Student: The target is a dinitrogenase iron-molybdenum cofactor biosynthesis domain-containing protein from a Bacteroidota bacterium. Its site lies mostly on strands, with a loop and a helix contributing.

The target sequence is: MRIAFALNIDGEFEKTHFGDADKYCIYNYANGELNLLFEEVNQFKSMDEESVHGKKEKADQIIKFLEDKTVTVLVSRQFGENVRYIASLFIPVKVKEEVPEKVKAILIKHMRWLQDEIENHSERYNMFVMDRGILKQAVKKPRV

The starting binder, a nanobody, is: EVQLVESGGGLVQAGGSLRLSCVASGIDISNDWLAWYRQPPGNERDWVATIDGDKTYYADSVKGRFTVSRDNAKNTLYLQMNSLEPEDTATYYCWDNNVNIWGQGTLVTVSS

This is the structural model for those sequences.
Amino acid sequence: MRIAFALNIDGEFEKTHFGDADKYCIYNYANGELNLLFEEVNQFKSMDEESVHGKKEKADQIIKFLEDKTVTVLVSRQFGENVRYIASLFIPVKVKEEVPEKVKAILIKHMRWLQDEIENHSERYNMFVMDRGILKQAVKKPRV
Amino acid sequence: EVQLVESGGGLVQAGGSLRLSCVASGIDISNDWLAWYRQPPGNERDWVATIDGDKTYYADSVKGRFTVSRDNAKNTLYLQMNSLEPEDTATYYCWDNNVNIWGQGTLVTVSS
Repeated sequence: MRIAFALNIDGEFEKTHFGDADKYCIYNYANGELNLLFEEVNQFKSMDEESVHGKKEKADQIIKFLEDKTVTVLVSRQFGENVRYIASLFIPVKVKEEVPEKVKAILIKHMRWLQDEIENHSERYNMFVMDRGILKQAVKKPRV
Repeated sequence: EVQLVESGGGLVQAGGSLRLSCVASGIDISNDWLAWYRQPPGNERDWVATIDGDKTYYADSVKGRFTVSRDNAKNTLYLQMNSLEPEDTATYYCWDNNVNIWGQGTLVTVSS
């Protein structure tokens, strides 16, 4: 399972939406650990978002990049207008004030929830929301 | 048995160069995501560089100084380290992401 963090240049989560990140850090989960596989500059950050077409094109380019890296989980403070499109391809995890190292630890602790979501989703993944170190599912699913 | 074995570490003066090797046995690494990590004395293990096919990725601290490469015929991963600084002193580990196997590490010491 590969997890992308949408970060600013300082290594904190980008305060606006995932498309405004300075870089993406791609982690791989194995054996109870999240190891950084690589990081890459967001070359699409400055694309025009003034029009509906420009917003869709920017999101499409970022999504293609993430799909080419076999990402399944996208972690960001906000997803913007593209959240439904993101949720059709990736598990969206919304964070608030948590720092990246704390988010890693919490995702490891709840990895079974992310794995269950991959196995049991319909057309779109349900969003997960992190607040003050507690991970919750934004839309409840039956626990079966 | 699957193993990754690093070599090529040693003592080098600042500004010098070293080439690390990681020889894989028991697996074919040709299509794997391979990485170098380093653990400075008394610190956590840090990501250094990654190779996937022809694509390479580097931590900001090593860009322009380090080069990761692979020789599939020798089943070997390399790290060419140039313009070494004392801050590069660490034990260097190779990692195969696809099988989640680590080498035992090779020590690099950069003296001022």

How are variants judged?

Tutor: Each is compared with the incumbent, the best design so far, by how a structure predictor scores its interface, so structures and outcomes alike are computed rather than measured. Numbering is sequential along each chain and follows no antibody scheme.

Student: In the binder's CDR3, Asn100 rests against target Ala30. What does p.Asn100Ser do?

Tutor: The variant is predicted to bind far worse, and it has no reliable placement on the target. Serine stays polar but may be too short to fill asparagine's place.

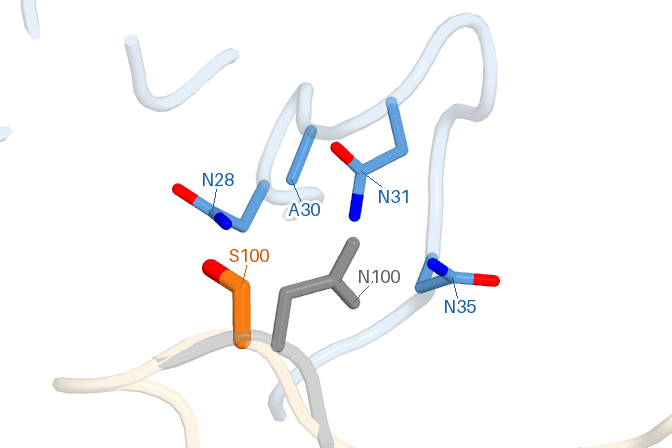
The edit p.Asn100Ser is shown near target Ala30 and Asn31, with the old side chain gray, the new one orange and target residues blue. These views use one predicted model apiece and draw its polar contacts as dashes; the text goes by what most predictions agree on, which may be fewer bonds.

Student: Binder Trp95, also in CDR3, lies against target Asn35 and Leu37. What about p.Trp95Ser?

Tutor: It is inferior by the score, and its position is uncertain. A small hydroxyl side chain probably cannot replace the broad indole as a cover for the hydrophobic leucine.

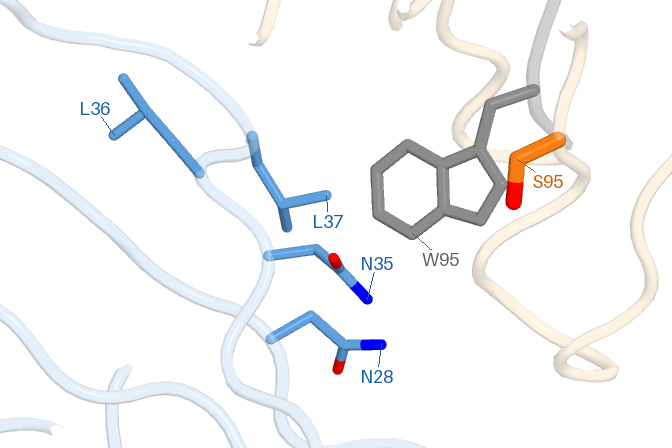
The edit p.Trp95Ser appears with target Asn28, Asn35, Leu36 and Leu37.

Student: The binder's CDR3 Asn97 hydrogen-bonds to target Asn28 and touches both it and Leu37. How does p.Asn97Phe fare?

Tutor: It is predicted to bind much worse. No dependable complex emerges, and I infer that the ring needs more room than this spot offers.

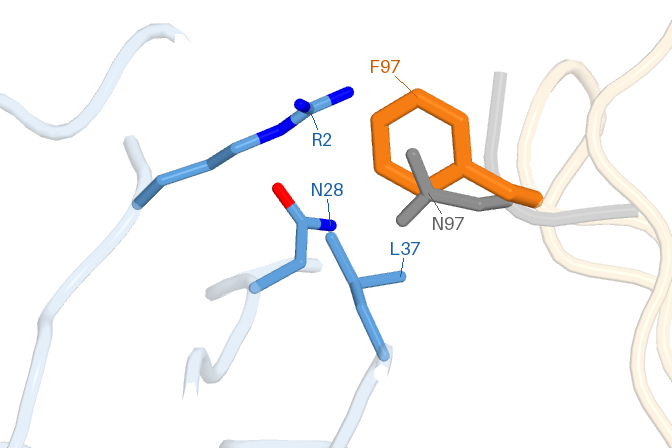
Target Arg2, Asn28 and Leu37 are drawn around p.Asn97Phe.

Student: Suppose p.Asn100Phe puts that ring where the binder's asparagine meets target Ala30?

Tutor: By the score, that is far inferior, with no trustworthy contacts to inspect. Phenylalanine adds bulk and removes the amide, which may suit this largely polar patch poorly.

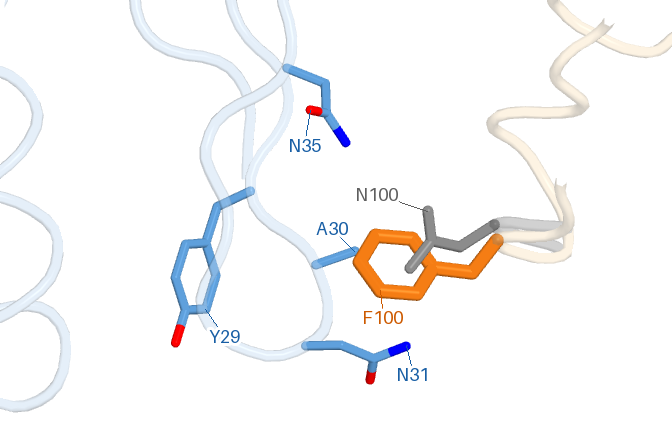
The p.Asn100Phe variant is laid onto the incumbent's pose near target Tyr29, Ala30 and Asn31.

Student: And p.Asn100Val, a smaller hydrophobe at the same contact with target Ala30?

Tutor: This variant is predicted to bind far worse, and its docking is unresolved. Valine is close to asparagine in size, so its branching or its lack of hydrogen-bonding groups may be responsible.

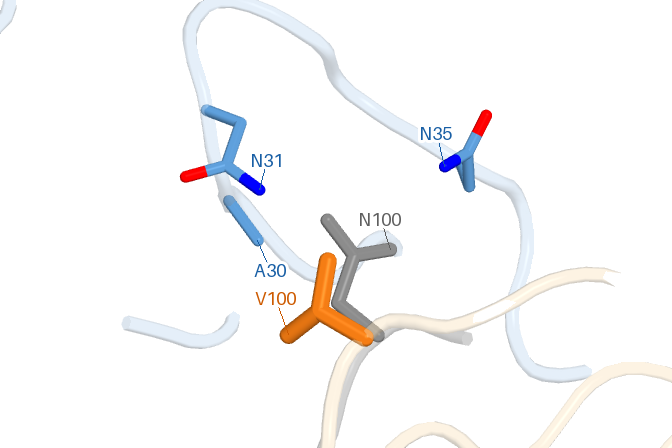
Overlaid on the incumbent's pose, p.Asn100Val appears beside target Ala30, Asn31 and Asn35.

Student: Binder Thr50 in CDR2 hydrogen-bonds to the backbone of target Leu37, while binder Asn97 meets target Asn28 and Leu37. What if p.Thr50Ile and p.Asn97Ile come together?

Tutor: The pair is far inferior by the score and yields no convincing pose. Both positions lose hydrogen-bonding groups and gain hydrophobic bulk, but their effects cannot be separated.

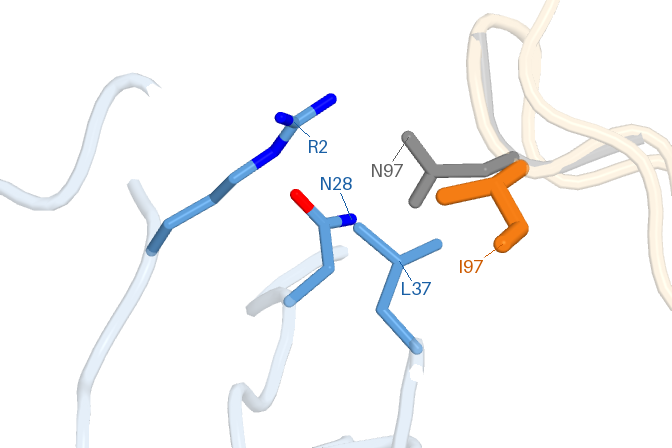
The edit p.Asn97Ile is superimposed on the incumbent's pose with target Arg2, Asn28 and Leu37.

Student: With p.Asn100Tyr, the binder residue touching target Ala30 becomes a ring with a hydroxyl. What follows?

Tutor: It is predicted to bind much worse, with no secure placement. The hydroxyl probably sits too far out to imitate the amide. Small, branched and aromatic replacements all lose, suggesting that asparagine's shape and polarity both matter.

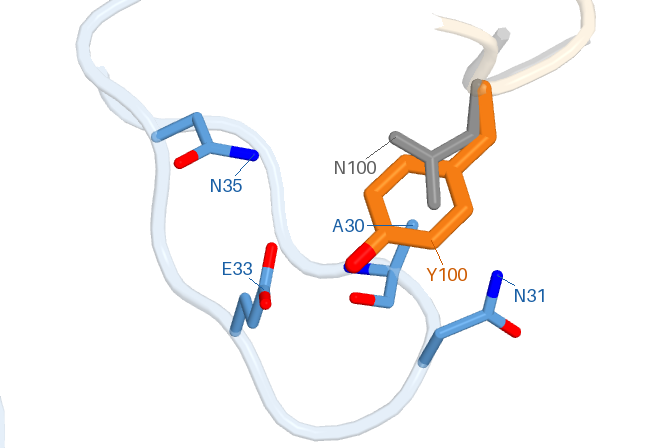
Target Ala30, Asn31, Glu33 and Asn35 accompany p.Asn100Tyr, laid onto the incumbent's pose.

Student: What about p.Thr50Tyr alone, replacing the threonine that bonds to the backbone of target Leu37?

Tutor: The score makes it far inferior, and the binding geometry is uncertain. Threonine's short reach likely lets the binder approach the target strand closely, whereas tyrosine would hold it away.

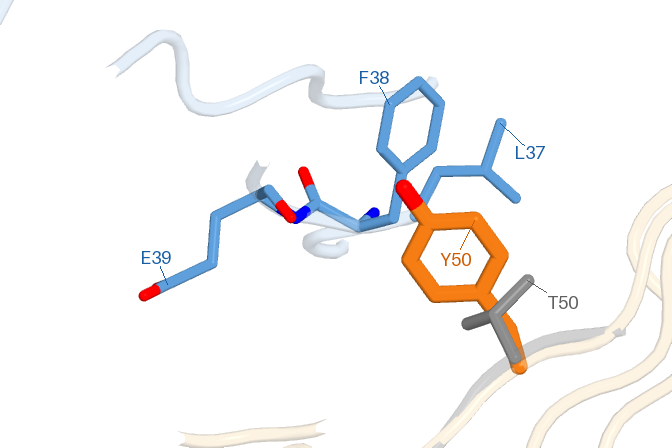
The p.Thr50Tyr variant is overlaid on the incumbent's pose beside target Leu37, Phe38 and Glu39.

Student: Binder Tyr57 in CDR2 leans on target Phe38 and hydrogen-bonds to target Lys69. How does p.Tyr57Phe compare?

Tutor: It is predicted to bind far worse than the incumbent, still the starting design, and gives no reliable pose. Removing the hydroxyl forfeits the bond to the lysine, which may be costly in this particular sequence.

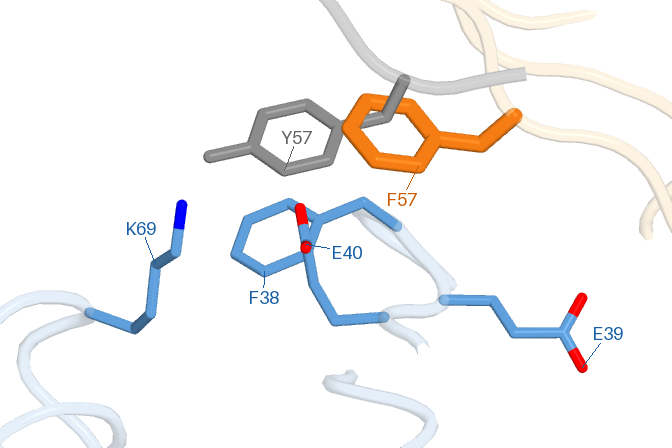
The edit p.Tyr57Phe is shown with target Phe38, Glu39, Glu40 and Lys69.

Student: Together, p.Thr50Trp and p.Tyr57Met replace the binder's link to the target Leu37 backbone and its contacts with target Phe38 and Lys69. What is the result?

Tutor: This variant is much inferior by the score, and its contacts cannot be read with confidence. Tryptophan may crowd the strand, and methionine lacks both ring and hydroxyl. Either could account for the loss.

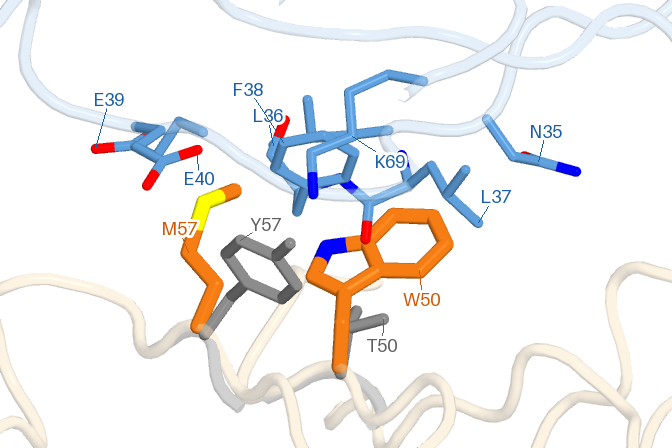
Both p.Thr50Trp and p.Tyr57Met are laid onto the incumbent's pose along target Asn35 through Glu40 and Lys69.

Student: Binder Lys55 in CDR2 sits near another positive charge, Lys69 on a target helix. What does p.Lys55Glu do?

Tutor: It is predicted to bind better and becomes the incumbent. Binder Glu55 forms a salt bridge with target Lys69, so the gain probably comes from turning repulsion into attraction.

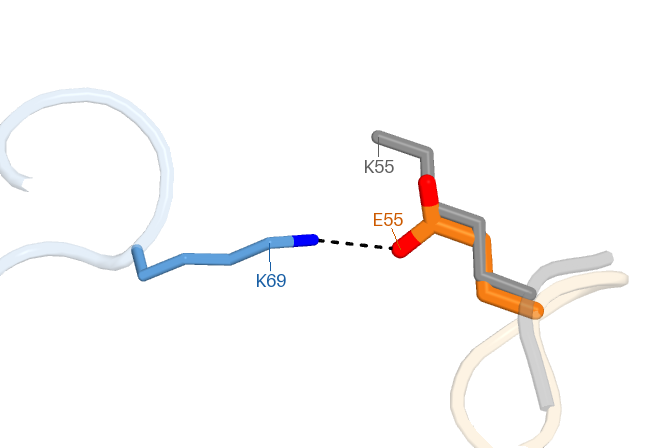
The edit p.Lys55Glu is drawn with target Lys69.

Student: Binder Asp52, in the same loop, has no consistent contact with the target. What happens with p.Asp52Tyr?

Tutor: The variant is superior by the score, so Tyr52 joins Glu55 in the incumbent. The tyrosine finds no lasting partner on the target either, and the contacts do not explain the gain.

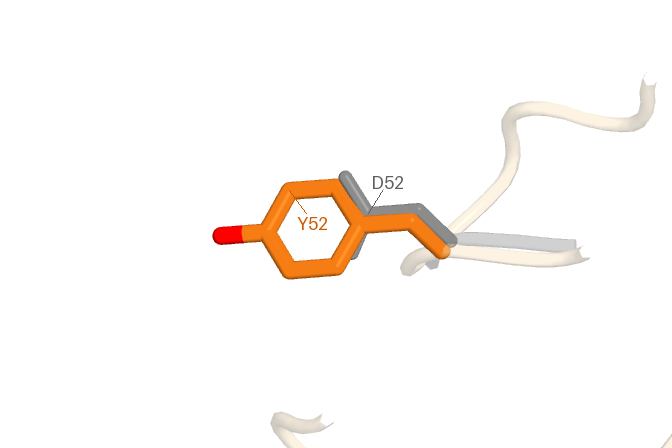
The edit p.Asp52Tyr is shown with no target residue close enough to draw.

Student: Binder Tyr57 meets target Phe38 and Lys69, and binder Asn97 meets target Asn28 and Leu37. How do p.Tyr57Pro and p.Asn97Tyr fare together?

Tutor: The combination is predicted to bind far worse, leaving no credible pose. Proline removes the aromatic ring and constrains the backbone, while tyrosine may overfill position 97, as phenylalanine seems to. Neither edit can be blamed alone.

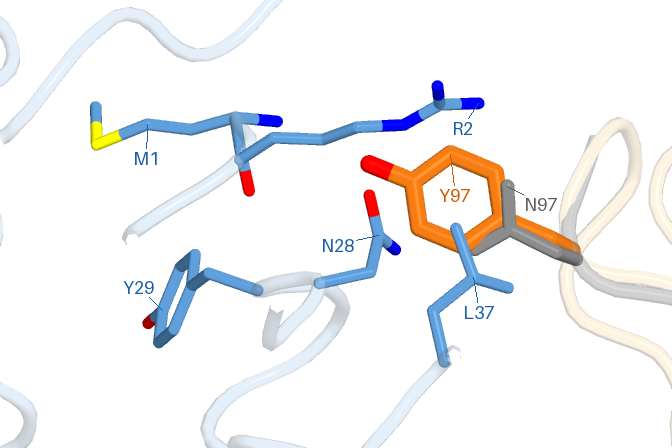
Superimposed on the incumbent's pose, p.Asn97Tyr appears near target Arg2, Asn28 and Leu37.

Student: In CDR1, binder Trp33 lies against target Arg2, Leu37 and Phe38. What about p.Trp33Lys?

Tutor: By the score it is far inferior, with an uncertain placement. Lysine probably gives up broad packing over two hydrophobic residues while bringing a positive charge near the arginine.

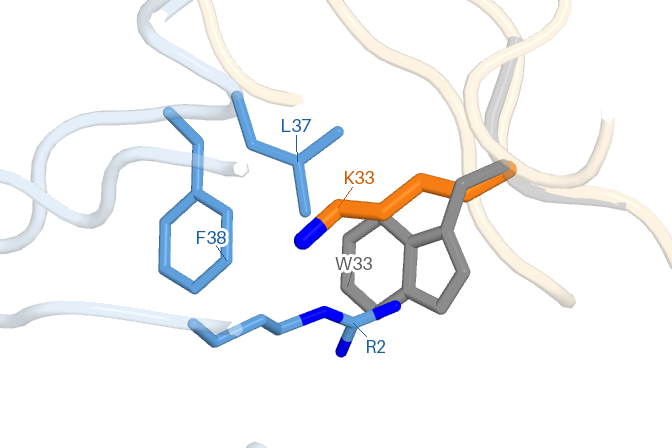
The p.Trp33Lys variant is laid onto the incumbent's pose with target Arg2, Leu37 and Phe38.

Student: With p.Tyr57Glu, an acid replaces the tyrosine touching target Phe38 and Lys69. How does that turn out?

Tutor: It is predicted to bind much worse, and no dependable arrangement appears. Glutamate could in principle pair with the lysine, but binder Glu55 already does, and losing the ring against target Phe38 is likely expensive.

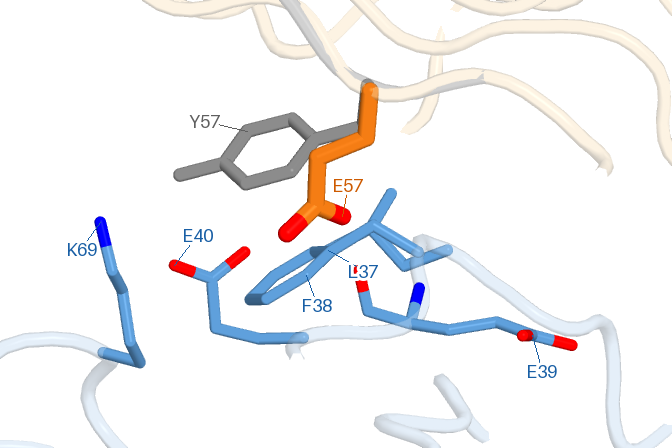
Target Phe38, Glu39, Glu40 and Lys69 are drawn with p.Tyr57Glu, overlaid on the incumbent's pose.

Student: What does p.Asn97Ala do, removing the amide from the residue that bonds to target Asn28 and touches it and Leu37?

Tutor: It is superior by the score and is carried forward. Binder Ala97 hydrogen-bonds to target Asn28 through its backbone, although the earlier packing is gone. The amide thus appears dispensable, and a small side chain may fit more easily where large ones fare badly.

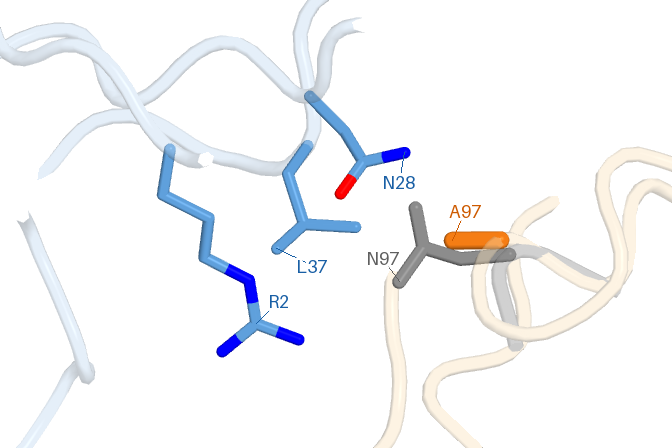
The edit p.Asn97Ala appears beside target Arg2, Asn28 and Leu37.

Student: Binder Tyr52 has no persistent target contact, while binder Tyr57 still touches target Phe38 and bonds to Lys69. What comes of p.Tyr52Gly with p.Tyr57Phe?

Tutor: This variant is predicted to bind better and becomes the incumbent. Binder Gly52 has no regular partner, while Phe57 nestles against target Phe38, Glu40 and Lys69. The same phenylalanine edit loses heavily in the starting design, so context matters. Glycine may let the loop adjust, or the Glu55 salt bridge may make the hydroxyl unnecessary, but neither new edit can take sole credit.

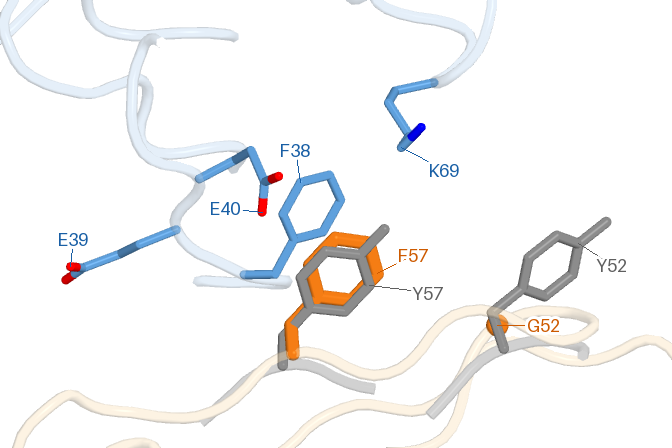
The edits p.Tyr57Phe and p.Tyr52Gly are shown with target Phe38, Glu39, Glu40 and Lys69.

Student: Which design is best overall?

Tutor: That incumbent is, and it is predicted to bind far better than the start, with a confidently modelled interface. Relative to the start, it carries p.Asp52Gly, p.Lys55Glu, p.Tyr57Phe and p.Asn97Ala.

Its sequence is: EVQLVESGGGLVQAGGSLRLSCVASGIDISNDWLAWYRQPPGNERDWVATIGGDETFYADSVKGRFTVSRDNAKNTLYLQMNSLEPEDTATYYCWDANVNIWGQGTLVTVSS

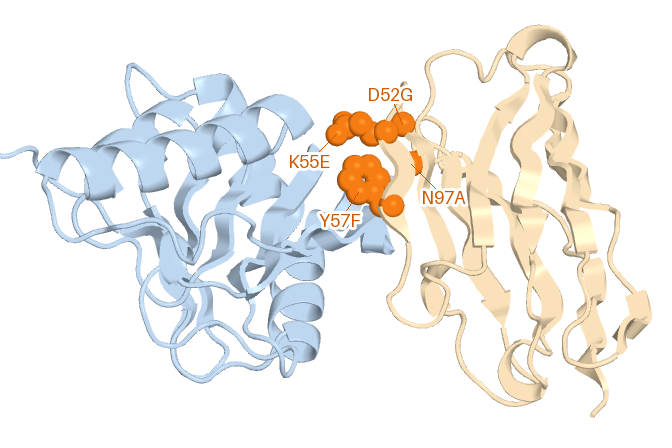
The whole final complex shows the target in pale blue and the binder in pale orange, with side chains that differ from the start as orange spheres.

Student: What does this target want from a binder?

Tutor: The predictions favor hydrogen bonds to its strand backbone, surrounded by aromatic packing. Binder Tyr37 bonds to the backbone of target Leu36, and binder Trp47 and Thr50 to that of target Leu37, though no variant tests the framework residues Tyr37 and Trp47. Binder Trp33 and Trp95 cover target Leu37, and a ring at binder position 57 covers target Phe38, with the choice of tyrosine or phenylalanine depending on the surrounding sequence.

Around that core, they favor an acid at binder position 55 facing target Lys69, a small residue at binder position 97, and binder Asn100, which in the final model hydrogen-bonds to target Glu33 and the backbone of target Ala30. Binder position 52 offers no clear contact rule. In the binder, they disfavor bulk at 50 or 97, a positive charge at 55, losing the rings at 33, 57 or 95, and replacing Asn100.